The target was a serine dehydratase beta chain domain-containing protein from a Candidatus Diapherotrites archaeon.

Target sequence: MEPSKISVFDIIGPVMVGPSSSHTAGAVRIGNEFSKVLCGRLERVEITLFNSFADTGTGHGTRTAIVAGILGLSTEDEKIRGAIDFAAQAGVHIAFHNAYDPDRHPNSALIYAQTTLGTFCGFGESVGGGMINFRQIRTEAELIETFA

Starting minibinder: DEYVVTFDGKTIDFSGLTAEDMKELLKDFVSQVKEAAKEGKDKETLRSAMSRWKPIFMIFFFRYMEKGDDNEDTKELLADFNKIFEEFEEVLNN

Folding the sequences together gives this model.
């Protein structure tokens, strides 16, 4: 079996979005980009909110928006408000953490997920105007490659 | 140089830590979890400790990856990190 090659910089560049995007829209889009790299059925998600996202996350808006994005909801979906409840009903365990890290963008989040097929990690920044930067951080690429 | 983070209300000082230091701390954490499991510590307590410490390690590794100019050092750290995380999963599944 070949040793796996790990790419920690599988970067999906800024996602171009409509001109009327809001703070919450960026958070949903971070979740949407993370959901695109998941494989398997989601079992557990741990979300670390940095700086300004941590402050707004305690008001539930940013936390709910990221979870909605992970579940595949669009930025204009009325169901965003219920996203955490939907995840719980689907058996998904969710944990949130707040971090204050001066080296991080004010609106950034680190997402770790466990699925039936492995673990996945991503980092997103909401950079204004509904635009985001997102990149996948592979923490179990060796395990994924053994399954291929 | 100086790298201090507040995580869930606690100050964590990563200043001066190398990737090798963090690898050794992670190995020590895994050893402590394994020992606690053998001594009958309940699995929910162990899972809670892992849930708290996993993102702390990820914050450091993410910063290290951002600041690293050498992709080989980054790949080596992630390979070691993956192996150690496998040990975490093994402990919880026994």
């Amino acid at each position: 079996m070949e040793p796996s090659k790990i790419s920690v910089f599988d970067i999906i560049g800024p996602v171009m979005v409509g001109p009327s995007s809001s703070h919450t829209a960026g958070a949903v889009r971070i979740g949407n980009e993370f959901s695109k790299v998941l494989c398997g059925r989601l079992e557990r998600v741990e979300i670390t909110l940095f700086n300004s996202f941590a402050d707004t996350g305690t008001g539930h808006g940013t936390r709910t928006a990221i979870v909605a994005g992970i579940l595949g909801l669009s930025t204009e979906d009325e169901k965003i408000r219920g996203a955490i409840d939907f995840a719980a009903q689907a058996g998904v365990h969710i944990a949130f953490h707040n971090a204050y890290d001066p080296d991080r963008h004010p609106n950034s989040a680190l997402i770790y997920a466990q699925t039936t097929l492995g673990t996945f990690c991503g980092f997103g920044e909401s950079v204004g105007g509904g635009m985001i930067n997102f990149r996948q951080i592979r923490t179990e690429a060796e395990l994924i490659e053994t399954f291929a | 140089d100086e790298y201090v983070v507040t995580f869930d209300g606690k100050t964590i000082d990563f200043s001066g830590l190398t990737a090798e230091d963090m690898k050794e701390l992670l190995k020590d954490f895994v050893s402590q979890v394994k020992e606690a499991a053998k001594e009958g510590k309940d699995k929910e307590t162990l899972r809670s400790a892992m849930s708290r410490w996993k993102p702390i390690f990820m914050i450091f590794f993410f910063r290290y990856m951002e600041k690293g100019d050498d992709n080989e050092d980054t790949k080596e750290l992630l390979a070691d990190f993956n192996k150690i995380f496998e040990e975490f999963e093994e402990v919880l599944n026994n």

Every structure and binding outcome here comes from computed predictions, not measurements.

## Trial 1: K54->M + F62->M

On the binder's second helix, K54 lay against target Y112, and F62 nestled among target R104, F123, R135 and I137. With both changed to methionine, predicted affinity fell below that of the parent, the best design so far (here the starting one). No reliable complex emerged, and the loss of the charge could not be separated from the loss of the ring.

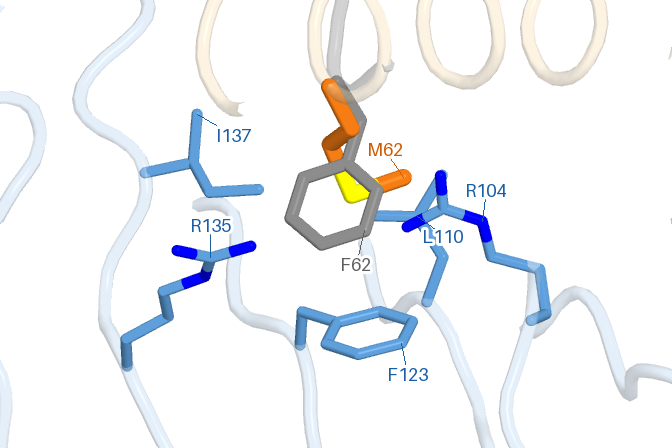
F62->M overlaid on the parent's pose near target R104, L110, F123, R135 and I137, with the old side chain gray, the new one orange and target residues blue. The close-ups each come from a single predicted structure, whose polar contacts are dashed; the text goes by what most predictions agree on, which may be fewer bonds.

## Trial 2: F62->Y

This mutation added a hydroxyl to the binder ring lying against target F123 and I137. The variant's modelled hold on the target was weaker, and its placement uncertain. Perhaps the hydroxyl found neither room nor a partner in that largely greasy patch.

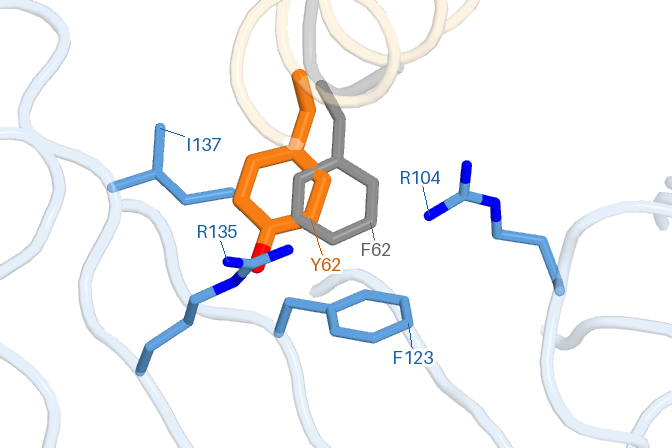
F62->Y overlaid on the parent's pose near target R104, F123, R135 and I137.

## Trial 3: F7->E + E89->K

F7, on the binder's first strand, rested on target H97, while E89, on its third helix, only grazed target Q114. The prediction was that the pair weakened binding, with no trustworthy pose. I would suspect the replacement of a packing ring by a carboxylate, though the charge reversal was never tested alone.

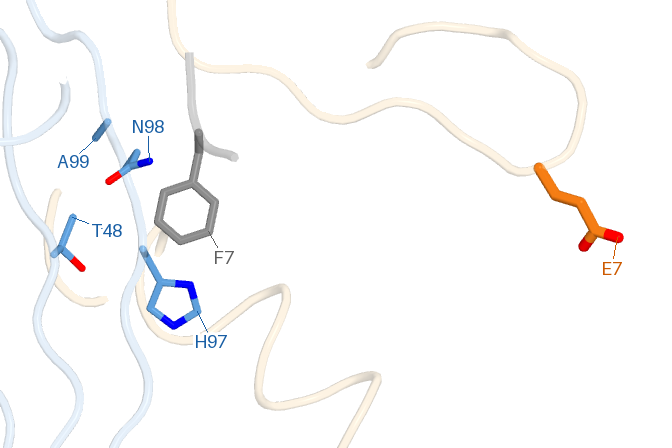
F7->E overlaid on the parent's pose near target T48, H97, N98 and A99.

## Trial 4: F7->Y

Tyrosine kept an aromatic ring at the binder position facing target H97. What it did to predicted binding was weaken it, leaving the docking unresolved. Both replacements of F7 so far had added polarity, which this spot may tolerate poorly.

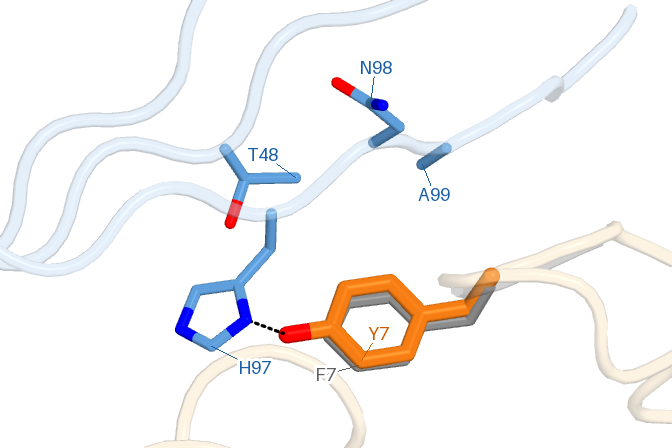
F7->Y near target T48, H97, N98 and A99.

## Trial 5: M58->F

M58 reached from the binder's second helix to C121 on the target's sheet. Per the model, phenylalanine probably lowered affinity. There was no dependable structure to inspect, but a rigid ring may not fit where a flexible methionine could adapt.

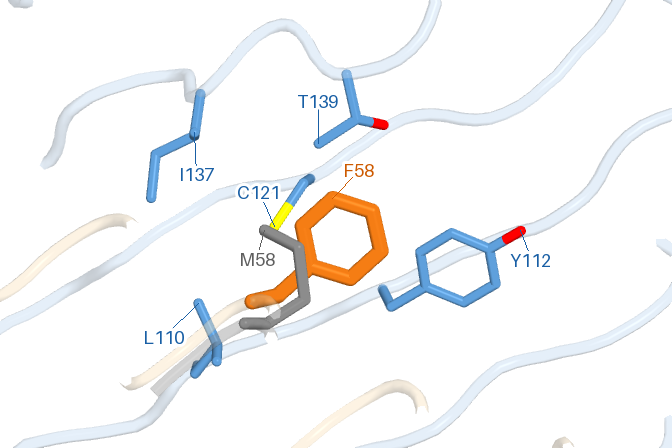
M58->F overlaid on the parent's pose near target L110, Y112, C121, I137 and T139.

## Trial 6: F85->E

F85, on the binder's third helix, had no consistent contact with the target. When the binder carried glutamate there, its predicted affinity rose, and this variant became the parent.

E85 hydrogen-bonded to target Y112, and the binder shifted. Its Y3 gained packing on target D103, M58 on target L110, and L78 on target F9, while P55 eased off target H97. A carboxylate suits a tyrosine hydroxyl, but the benefit may have come as much from the reseating as from that bond.

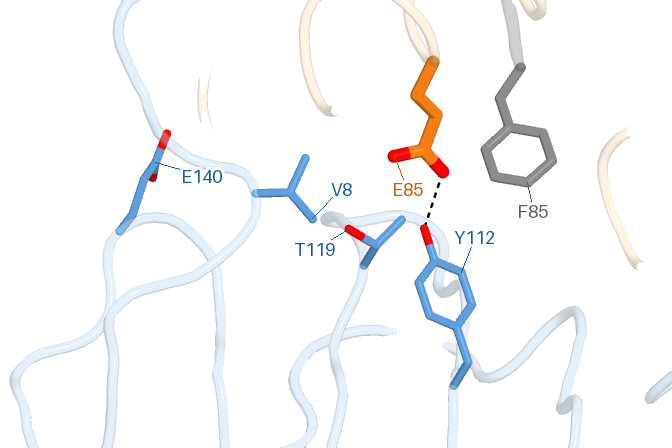
F85->E near target V8, Y112, T119 and E140.

## Trial 7: D8->E + N82->S

Binder D8, just past the first strand, packed against and hydrogen-bonded to target H97, and also bonded to the backbone of target N98. Binder N82 had no stable partner in this parent. The double variant's computed grip was weaker.

E8 kept the packing and backbone bonds but lost the hydrogen bond to H97, and S82 found no partner. The pose moved too: binder P55 returned to target H97, F81 met target Y112, and L78 left target F9 for T139. Glutamate's extra methylene plausibly misplaced the carboxylate, though S82 may have contributed.

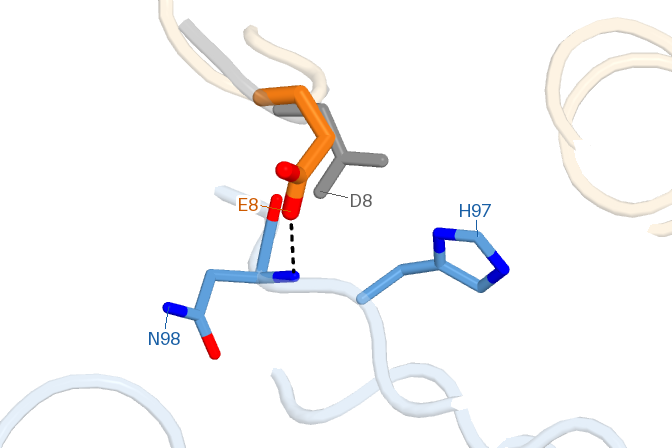
D8->E near target H97 and N98.

## Trial 8: Y3->R + K54->W

Near the binder's N-terminus, Y3 hydrogen-bonded to target D101 and packed on both D101 and D103. Binder K54 still lay on target Y112. These mutations were expected to weaken binding greatly, and yielded no credible complex. Arginine might seem a natural partner for an acidic loop, but it gave up the ring's packing surface. Tryptophan may also have crowded Y112.

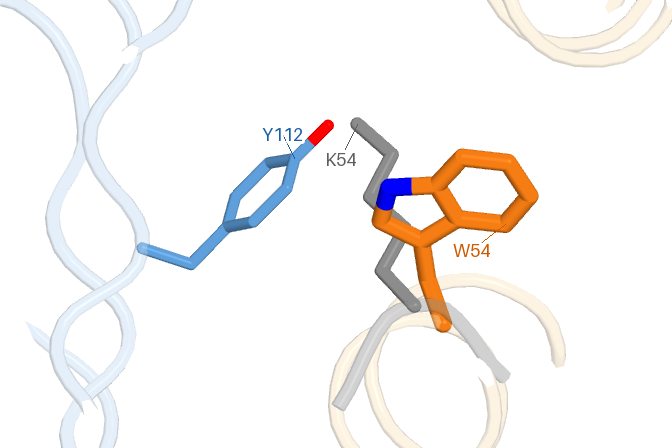
K54->W overlaid on the parent's pose near target Y112.

## Trial 9: Y3->R + P55->H

The same replacement of binder Y3 came with a mutation of P55, a second-helix residue that only brushed target T48, H97 and L110. The effect on modelled binding was a steep drop, with no settled pose. Two large losses sharing Y3->R cast suspicion on it, although neither isolated it.

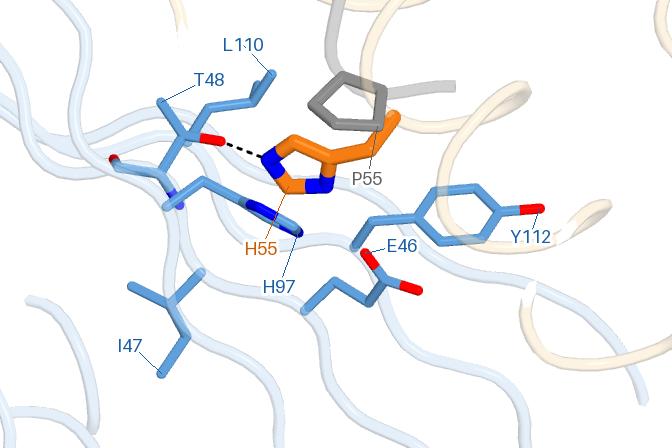
P55->H near target E46, I47, T48, H97, L110 and Y112.

## Trial 10: V4->I + F62->M

V4, on the binder's first strand, skimmed target Y100 and P102. Binder F62 now packed on target L110, F123, R135 and I137. According to the model, the pair probably boosted affinity, and both mutations were carried forward.

I4 remained peripheral. M62 kept L110, F123 and I137 and traded R135 for R104, while binder L78 moved from target F9 to T139. Methionine may have moulded to this patch while staying nonpolar, but I4 could share the credit. Since F62->M was also part of the loss in trial 1, either K54->M was responsible there or methionine's value depended on its background, which now included E85 and I4.

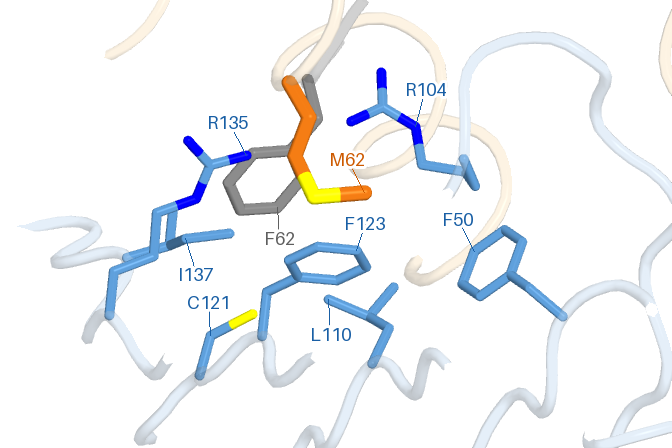
F62->M near target F50, R104, L110, C121, F123, R135 and I137.

## Trial 11: F7->L + D8->A

Binder F7 and D8 both leaned on target H97, and D8 also bonded to H97 and the N98 backbone. With leucine and alanine in their places, predicted affinity fell sharply and no convincing pose remained. Removing ring and carboxylate together probably undermined the anchor at H97. Leucine is nonpolar, so added polarity could not explain this loss.

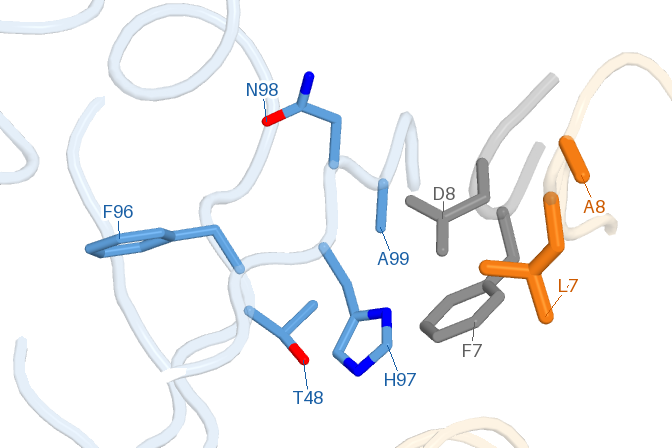
F7->L and D8->A overlaid on the parent's pose near target T48, F96, H97, N98 and A99.

## Trial 12: D8->Y + M62->R

These mutations replaced the binder aspartate bonded to target H97 and N98, and the methionine packed on target R104, L110, F123 and I137. The variant's predicted hold was far weaker, and it could not be placed reliably. Either could have sufficed: tyrosine cannot mimic a short carboxylate, and arginine brought positive charge to a nonpolar patch flanked by target arginines.

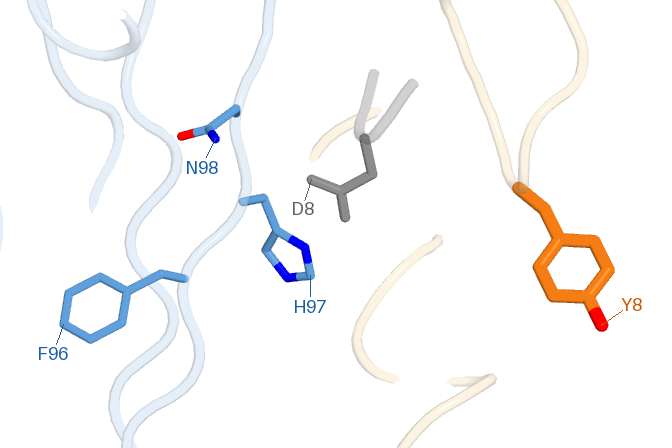
D8->Y overlaid on the parent's pose near target F96, H97 and N98.

## Trial 13: E66->A

E66, on the binder's second helix, formed salt bridges with target R104 and R135. The calculation suggested that alanine weakened binding severely, with no well-defined complex. As a lone mutation, this was good evidence that those arginines need an acidic partner.

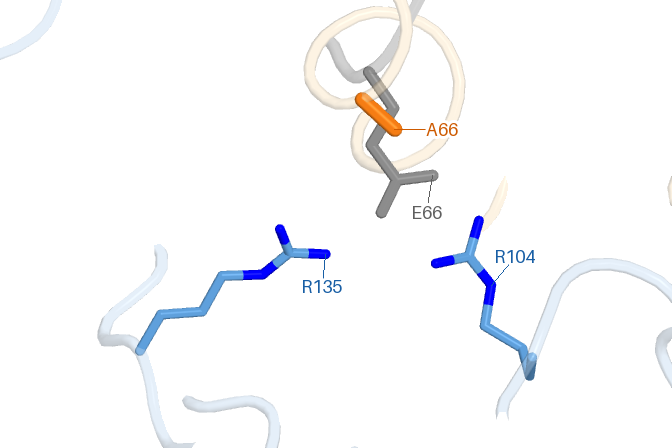
E66->A overlaid on the parent's pose near target R104 and R135.

## Trial 14: L17->M + P55->I

L17 sat in a binder loop without lasting target contact, and binder P55 lightly touched target E46, T48, H97 and L110. What this pair did to computed binding was strengthen it, so the variant became the parent.

M17 still had no steady contact, but I55 packed on target T48 and H97, and binder F7 gained T48 as well. Isoleucine probably filled space that proline left open, and may have regularized the helix, although M17 was not tested separately. If position 55 needs nonpolar bulk, that would also fit the loss with histidine.

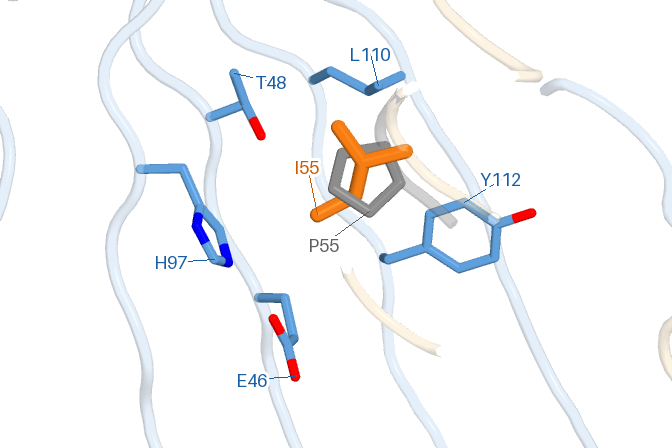
P55->I near target E46, T48, H97, L110 and Y112.

## Trial 15: T6->E

T6, on the binder's first strand, made a main-chain hydrogen bond with target Y100 and packed against it. Per the model, glutamate probably left affinity about the same, and the parent was kept. E6 preserved both interactions, as one might expect where pairing runs through the backbone.

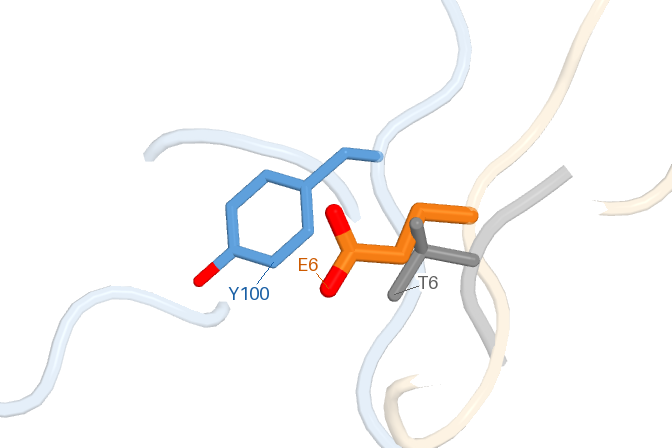
T6->E near target Y100.

## What the target wants

The best design came from trial 14. It carried V4->I + L17->M + P55->I + F62->M + F85->E and was predicted to bind far better than the start, with a confidently modelled interface.

Final sequence: DEYIVTFDGKTIDFSGMTAEDMKELLKDFVSQVKEAAKEGKDKETLRSAMSRWKIIFMIFFMRYMEKGDDNEDTKELLADFNKIEEEFEEVLNN

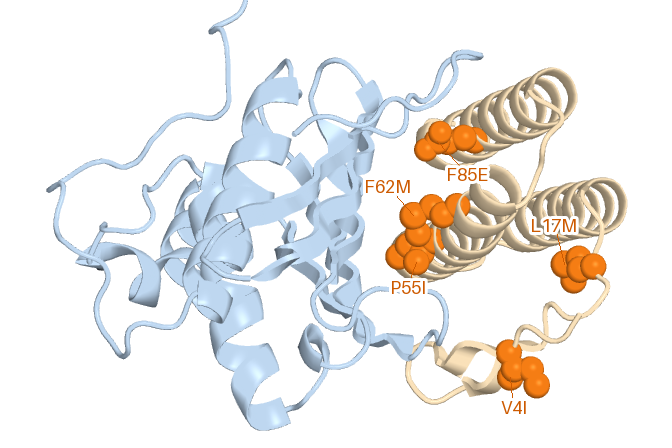
The final complex, with the target pale blue, the binder pale orange and side chains that differ from the start as orange spheres.

The predictions favored a binder strand paired along target N98 to Y100, with Y3 on the D101 loop, phenylalanine at 7 against T48 and H97, and aspartate at 8 bonding to H97. Position 6 accepted either threonine or glutamate.

On the second helix, they favored nonpolar side chains covering the target's sheet: I55 on T48 and H97, M58 on L110, Y112, C121 and I137, I59 on F50, and M62 on L110, F123 and I137. Polar contacts bordered this core, above all binder E66 with target R104 and R135, alongside binder R63 with target D103 and binder K54 on target Y112. Glutamate was preferred to phenylalanine at binder position 85, although its bond to Y112 was not evident in the final model.

The clearest things to avoid, by these predictions, were removing the acid at 66, adding a hydroxyl to the rings at 7 or 62, and putting phenylalanine at 58. Every variant that replaced Y3, D8 or K54 also fared worse, though always with a second mutation present.